Designing a minibinder against TrmY

A helical glutamine sits at the heart of this site on TrmY, the tRNA (pseudouridine(54)-N(1))-methyltransferase from Candidatus Verstraetearchaeota. Around it lie valines, an aspartate and several arginines. Every structure and binding outcome here was predicted, and none was measured.

Target sequence: MRETALLVPSKILRSEELGIATRFVVGAMLLSHGVRPDARTHIIFDGKICITFEGKSMRNVRPDEQSLAGILRAGFERGEGRVMRGIFAKRIDIDEFFGGVRGARLYYSGAYGRVEDLPQEFFAVFGYPNLGIEDRLTKIGFLPVNLGRVELLPDQAVVVLNNRVDRKSK

Starting binder, 82 residues: DRELEKAIFQIQMGILLADDYGDPEKAKRRKKFLKRLLKRIISAGSGPNSSERVKHLAKQAEYLFEVFDESVEDKEIRRRLR

Here is the predicted structure of the unmutated complex.
Amino acid sequence: MRETALLVPSKILRSEELGIATRFVVGAMLLSHGVRPDARTHIIFDGKICITFEGKSMRNVRPDEQSLAGILRAGFERGEGRVMRGIFAKRIDIDEFFGGVRGARLYYSGAYGRVEDLPQEFFAVFGYPNLGIEDRLTKIGFLPVNLGRVELLPDQAVVVLNNRVDRKSK
Amino acid sequence: DRELEKAIFQIQMGILLADDYGDPEKAKRRKKFLKRLLKRIISAGSGPNSSERVKHLAKQAEYLFEVFDESVEDKEIRRRLR
Repeated sequence: MRETALLVPSKILRSEELGIATRFVVGAMLLSHGVRPDARTHIIFDGKICITFEGKSMRNVRPDEQSLAGILRAGFERGEGRVMRGIFAKRIDIDEFFGGVRGARLYYSGAYGRVEDLPQEFFAVFGYPNLGIEDRLTKIGFLPVNLGRVELLPDQAVVVLNNRVDRKSK
Repeated sequence: DRELEKAIFQIQMGILLADDYGDPEKAKRRKKFLKRLLKRIISAGSGPNSSERVKHLAKQAEYLFEVFDESVEDKEIRRRLR
């Protein structure tokens, strides 16, 4: 299971910056001919509204930004409940949410820091425009991962993450 | 700016997923083509007339090109498969 989360402010719902989140979903979840069945991703607005994309059950999701933007907006407006098959909105407490995750606990540390071997099961946390809660995550066992010497935007970074995991399993 | 971010992302996805094709030779050609597009973005974005944001995106693209470039061992394996 490759599990990822992206923390973003809700203000991006009204701007072109929402493209970071929609592309993050594409990078985390989509293949040429379907959805990664072993993947789950969370878009977390304001640390309060969590929209989860479940690879095992997700159907009829197209990779275009407008469609995914509509899904994210609908999930945020709903606040809690099923948005569509395999996509759920939930109100969360961020400390309880990250305190309960399974797999190796990782956060994207940017351009510098430790390079970690990626396990087969992990939960990796990203943030835009920044993560901002690194110390809180460290206190509950999250370790820093960098994906190279250049700080990447989260949509770029999650693609690099998946590349490393895909190469390791080949 | 935003279109450039989108273009870089789409190139990354194309490279990442190239091996999902059933034909290894097509995958190689696709990767080679996408890497050339990434190089063109790097070159165009690194110019002196580019905004600071565009120059930053070009720097990220340059690094992404390196990420998808293989180690010495990976480069040798890749050469054999071409």

The binder met the target with its first and third helices, its Gln12, Gln60 and Leu64 converging on that glutamine, Gln156. Each candidate was made from, and compared with, the best design so far, called the reference.

1. With L64V, predicted affinity was retained. The binder's Leu64, in helix 3, had rested against the target's Leu152 and Gln156, whereas the shorter valine made no lasting contact. That packing seemed dispensable here, but with nothing gained, leucine stayed.

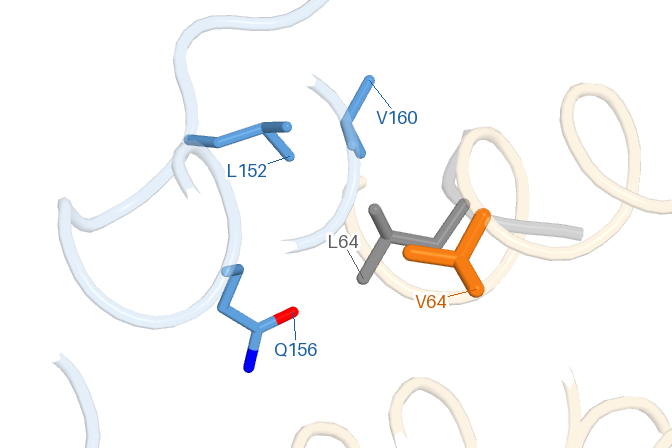
Close-up of L64V near Leu152, Gln156 and Val160, with the old side chain gray, the new one orange and target residues blue. Dashes in these pictures mark polar contacts in a single prediction; the text goes by what most predictions agree on, which may be fewer bonds.

2. When D19E+E66A was applied, predicted binding weakened, and no reliable placement emerged. Asp19 in helix 1 had formed a salt bridge with the target's Lys170, and Glu66 in helix 3 with its Arg149. Glutamate keeps the charge at greater length and alanine removes it, so either could have disturbed a pairing.

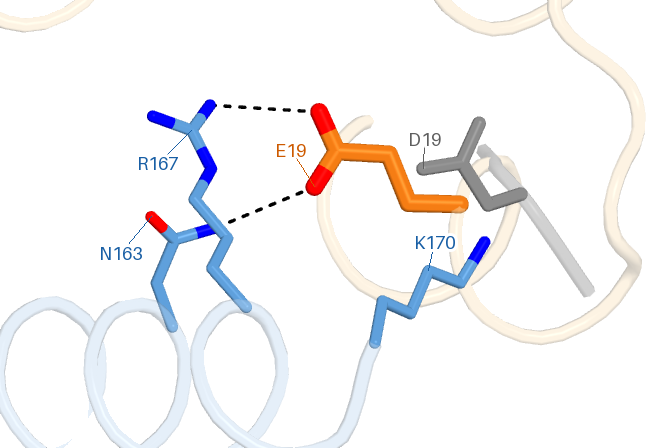
Close-up of D19E with the target's Asn163, Arg167 and Lys170.

3. My read on K28N was a probable gain in affinity, and it became the reference. Neither lysine nor asparagine at this helix 2 position stayed in touch with the target. The binder's Gln60 gained packing against the target's Gln156, but the contacts do not really explain the improvement.

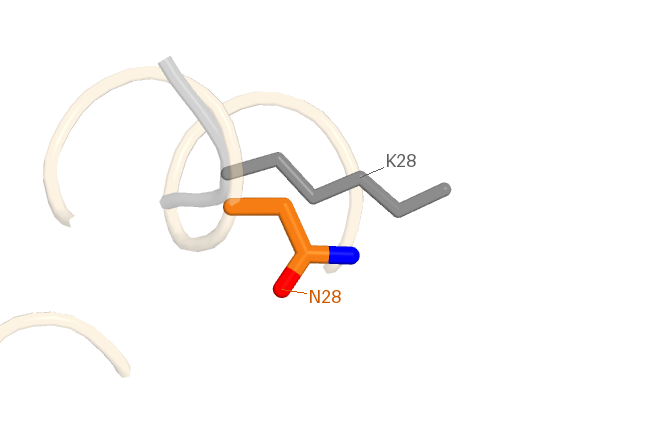
Close-up of K28N, with no target residue near enough to be drawn.

4. Taken alone, Q12R was expected to bind about as tightly as the reference and was set aside. In helix 1, arginine traded Gln12's hydrogen bond to the target's Gln156 backbone for a salt bridge with Asp155, but brought its charge near the target's Arg23. The binder shifted, its Ile15 gaining contacts while its Arg2 and Glu5 lost theirs. Gains and losses plausibly cancelled.

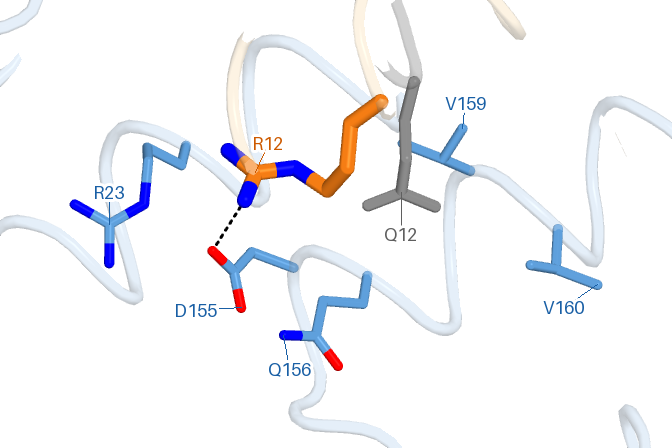
Close-up of Q12R with the target's Arg23, Asp155, Gln156 and Val159.

5. With L17F, the binder performed like the reference in prediction. Leu17 in helix 1 had touched the target's Leu31, and the larger ring also reached Leu30 and Ser32. Among other changes, the binder's Gln12 lost its hydrogen bond to the target backbone. Covering more of this loop brought no net benefit, and leucine stayed.

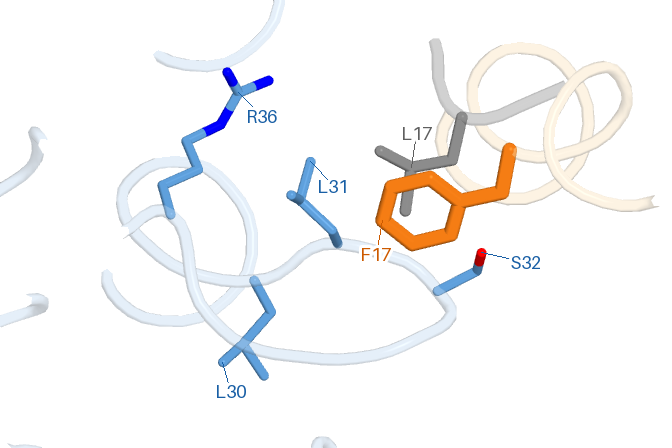
Close-up of L17F with the target's Leu30, Leu31 and Ser32.

6. Relative to the reference, E5K+Q60T made the predicted interaction much stronger, and both replacements were carried forward. Lys5 in helix 1 gave up Glu5's salt bridge to the target's Arg23. Thr60 in helix 3 only grazed the target, where Gln60 had hydrogen-bonded to Gln156 and the Glu151 backbone. The binder settled differently, its Gln12 now bonding to the side chain and backbone of the target's Asp155, and its Ile15 meeting Val159. Shedding the old contacts may have allowed a better fit, though neither replacement can be credited alone.

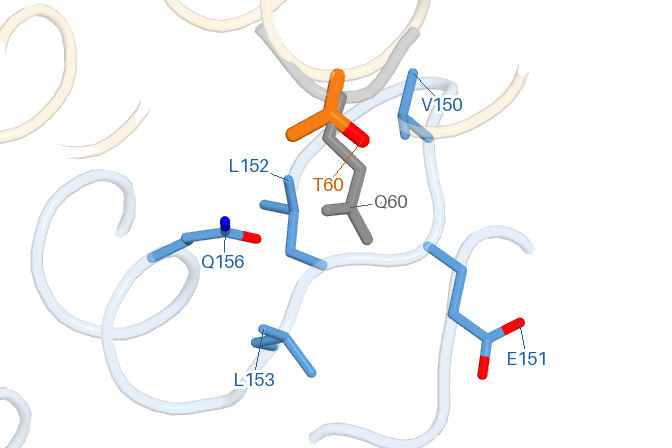
Close-up of Q60T with the target's Val150, Glu151, Leu152 and Gln156.

7. For L64Q+R78F, predicted affinity fell sharply, leaving no trustworthy binding arrangement. In helix 3, Leu64 had lain against the target's Gln156, and Arg78 had hydrogen-bonded to the backbone of its Arg167 and Lys170. A phenylalanine side chain cannot supply those bonds, although making position 64 polar may also have hurt.

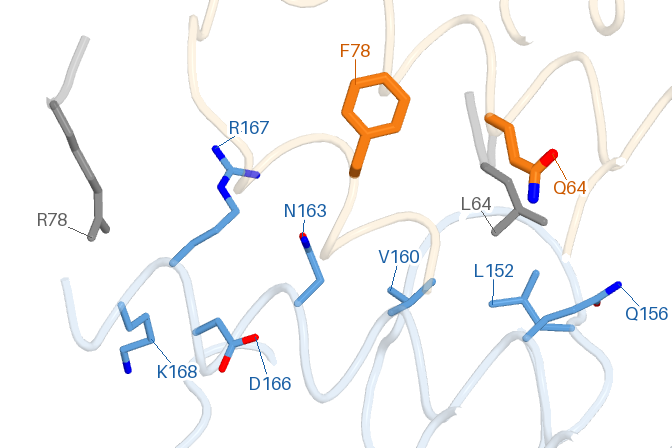
Close-up of L64Q+R78F laid onto the earlier design's pose, with target residues including Gln156, Val160 and Arg167.

8. When Q12R was applied to the current reference, modelled binding weakened greatly, and the binder could not be placed with confidence. Gln12 now hydrogen-bonded to the target's Asp155 while lying against Gln156 and Val159. I suspect this arrangement could not accommodate a longer, positive side chain near the target's Arg23. A replacement tolerated in one pose can be costly in another.

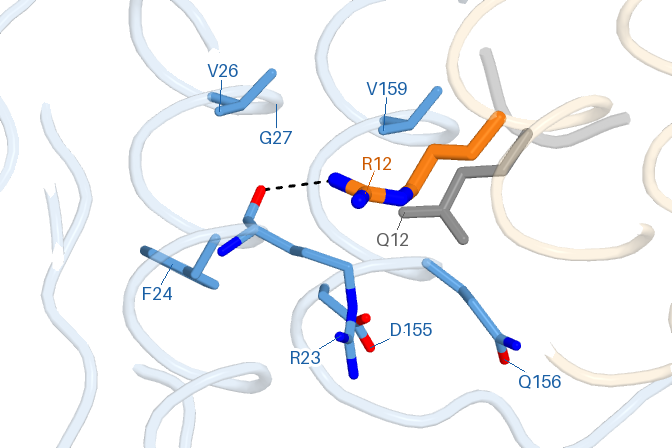
Close-up of Q12R with the target's Arg23, Asp155, Gln156 and Val159.

9. I read D20Y+R78Q as a large probable loss in affinity. Asp20 in helix 1 had brushed the target's Ser32 and His33, whereas tyrosine reached Leu30, Gly34 and Pro63 and bonded to the Val61 backbone. Gln78 kept none of the arginine's contacts. The binder moved, and its Gln12 let go of the target's Asp155, so the new contacts apparently did not repay the lost ones.

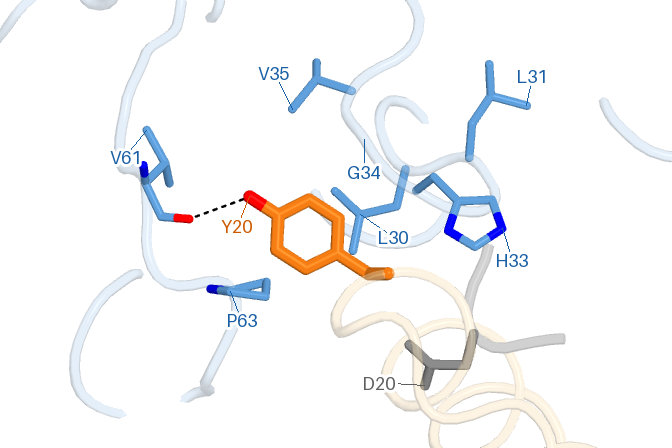
Close-up of D20Y, the old binder laid onto the new pose, with target residues including Leu30, Gly34, Val61 and Pro63.

10. On its own, K59R was predicted to bind about as tightly as the reference. Both side chains at this helix 3 position are long and positive, and both only skimmed the target's Val150. Lysine stayed.

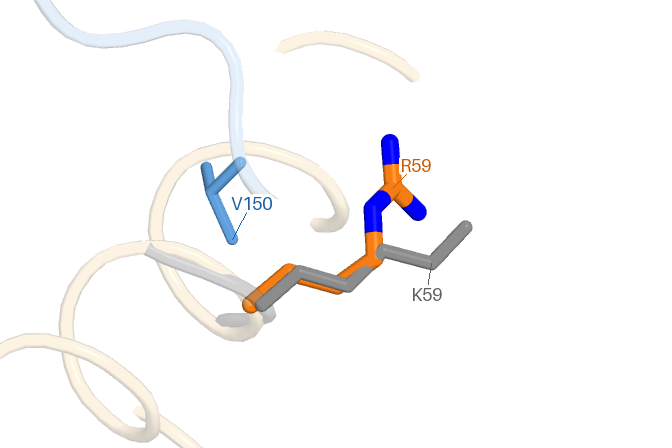
Close-up of K59R with the target's Val150.

11. With D20K+D74E, the binder underperformed the reference in prediction. Lys20 settled against the target's Ser32, and Glu74 in helix 3 made a salt bridge with its Arg167, which the shorter aspartate had scarcely reached. These added contacts do not explain the loss, though reversing the charge at position 20 is one possible cause.

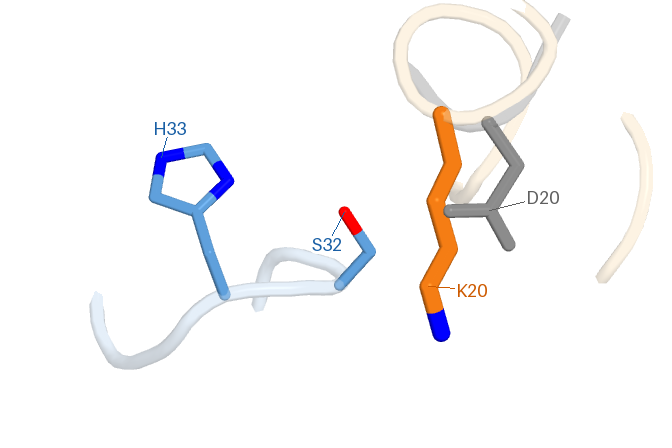
Close-up of D20K with the target's Ser32 and His33.

12. Against the reference, I8K+E66Q made the modelled interaction much weaker, with no dependable docking. Ile8 in helix 1 had only grazed the target's Gln156, while Glu66 had paired with its Arg149. Glutamine keeps roughly the shape but loses the charge, which may have mattered, as may the new lysine beside the interface.

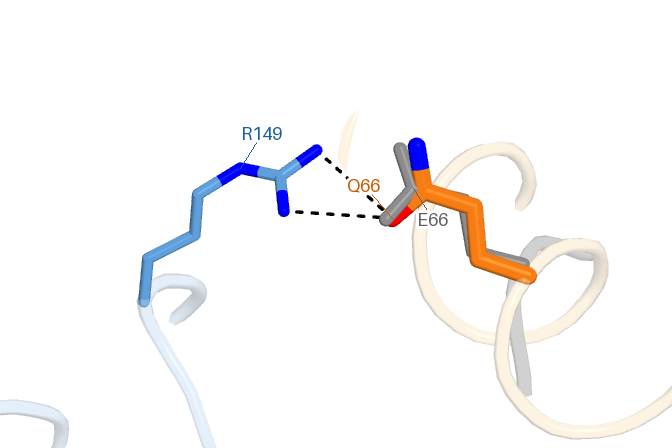
Close-up of E66Q with the target's Arg149.

13. With T60S, computed affinity held steady. Serine, like threonine, made only glancing contact with the target's Val150, Glu151, Leu152 and Gln156, and a few contacts along the binder's first helix rearranged. Threonine's methyl group seemed to matter little, and the reference stood.

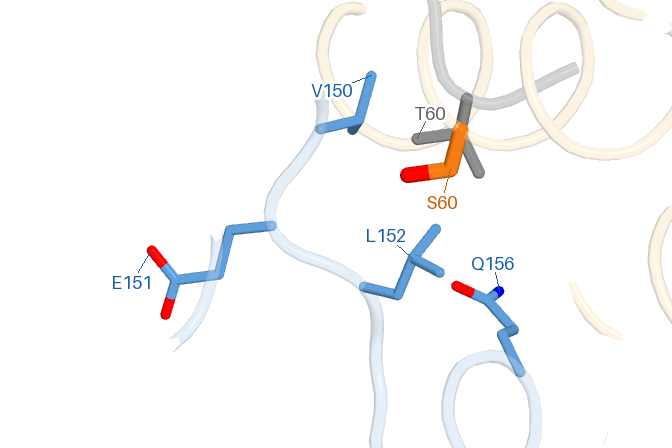
Close-up of T60S with the target's Val150, Glu151, Leu152 and Gln156.

14. When E66L+R78Y was applied, predicted binding dropped steeply, and no credible placement remained. Leucine could not replace Glu66's salt bridge to the target's Arg149, and tyrosine was probably a poor substitute for Arg78's hydrogen bonds to the target backbone. Every candidate altering either position had lost ground, though always with a second replacement present.

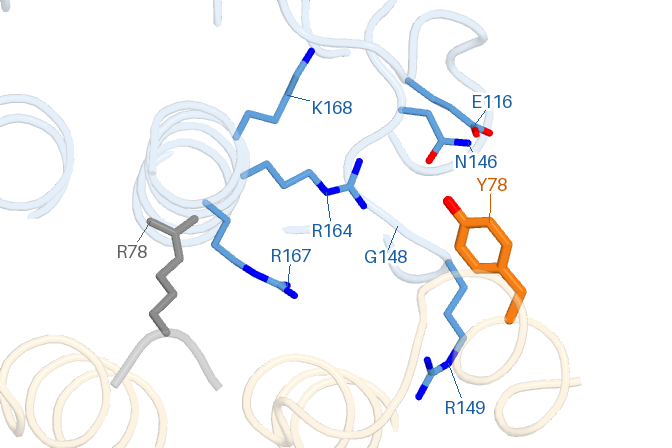
Close-up of R78Y laid onto the earlier design's pose, with target residues including Arg164, Arg167 and Lys168.

15. My reading of R2Y+F9G, both in helix 1, was a large probable loss in affinity. Tyr2 exchanged a salt bridge with the target's Glu16 for a bond to its backbone and packing against Glu16 and Glu17. Phe9 had leaned on the target's Arg23, which glycine hardly reached, and the binder shifted. Glycine also tends to destabilize helices, so several causes were plausible.

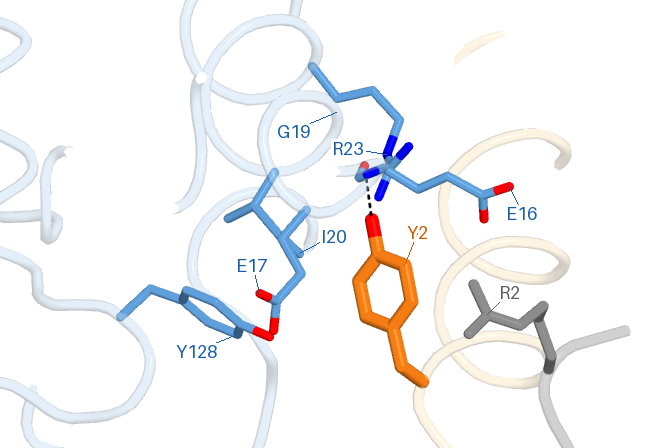
Close-up of R2Y, the old binder laid onto the new pose, with target residues including Glu16, Glu17 and Arg23.

16. The L16I+H56R candidate was predicted to bind more tightly and became the reference. Leu16 in helix 1 had touched the target's Gly27, and isoleucine added Val26 and Val159. Arg56 in helix 3 abandoned histidine's contact with the target's Glu151, while the binder's Gln12 lost its hold on Val159 and the Asp155 backbone. Better filling of the valine patch is an attractive explanation, but the replacements were never separated.

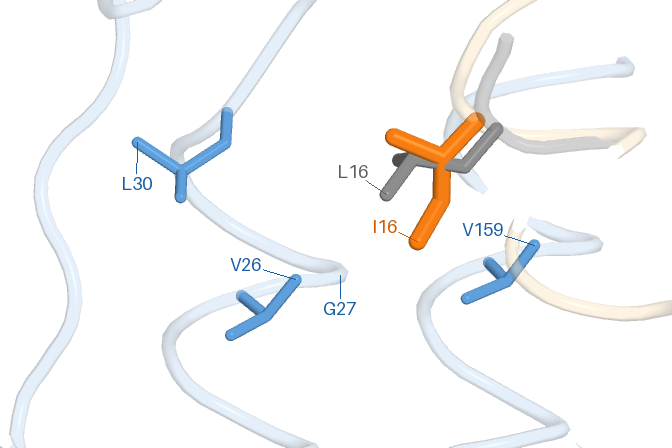
Close-up of L16I with the target's Val26, Gly27, Leu30 and Val159.

The best design overall carried E5K+L16I+K28N+H56R+Q60T. It was predicted to bind far better than the start, with a confidently modelled interface.

Final sequence: DRELKKAIFQIQMGIILADDYGDPEKANRRKKFLKRLLKRIISAGSGPNSSERVKRLAKTAEYLFEVFDESVEDKEIRRRLR

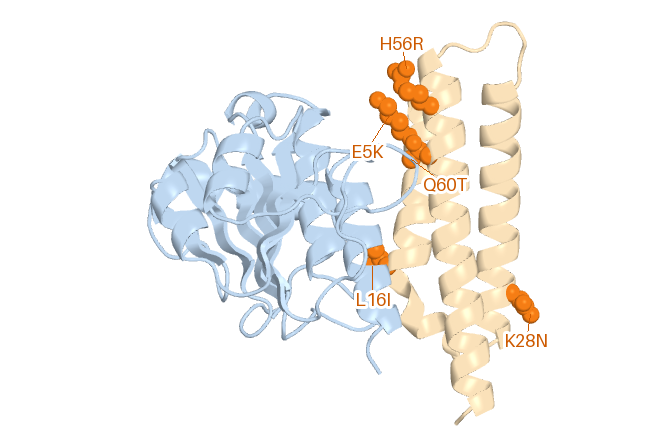
The whole final complex, with the target pale blue, the binder pale orange and side chains differing from the start as orange spheres.

The predictions favored a binder with a hydrophobic centre and polar anchors around it. In helix 1, Ile15 and Ile16 covered the target's Val159, with Ile16 also reaching Val26 and Gly27. Gln12 offered neutral hydrogen bonding to the target's Asp155 and Gln156, Phe9 laid a ring against its Arg23, and Arg2 paired with its Glu16. The binder's Leu17 and Asp20 held the target's Ser32.

In helix 3, Tyr63 lay along the target's loop from Leu147 to Leu152 and bonded to Arg164, while Leu64 met Gln156, and Val67 and Ser71 met Asn163. Acidic Glu66 and Glu70 answered the target's Arg149 and Arg167, and Arg78 bonded to the target backbone. Several of these residues, including Tyr63, were never varied. A small polar side chain sufficed at binder position 60.

The predictions argued most directly against arginine at binder position 12 once Gln12 had engaged the target's Asp155. Less certainly, since those replacements came in pairs, they discouraged removing the charge at 66 or 78, replacing Asp20, or losing Arg2 and Phe9. Extra contacts alone did not reliably improve predicted binding.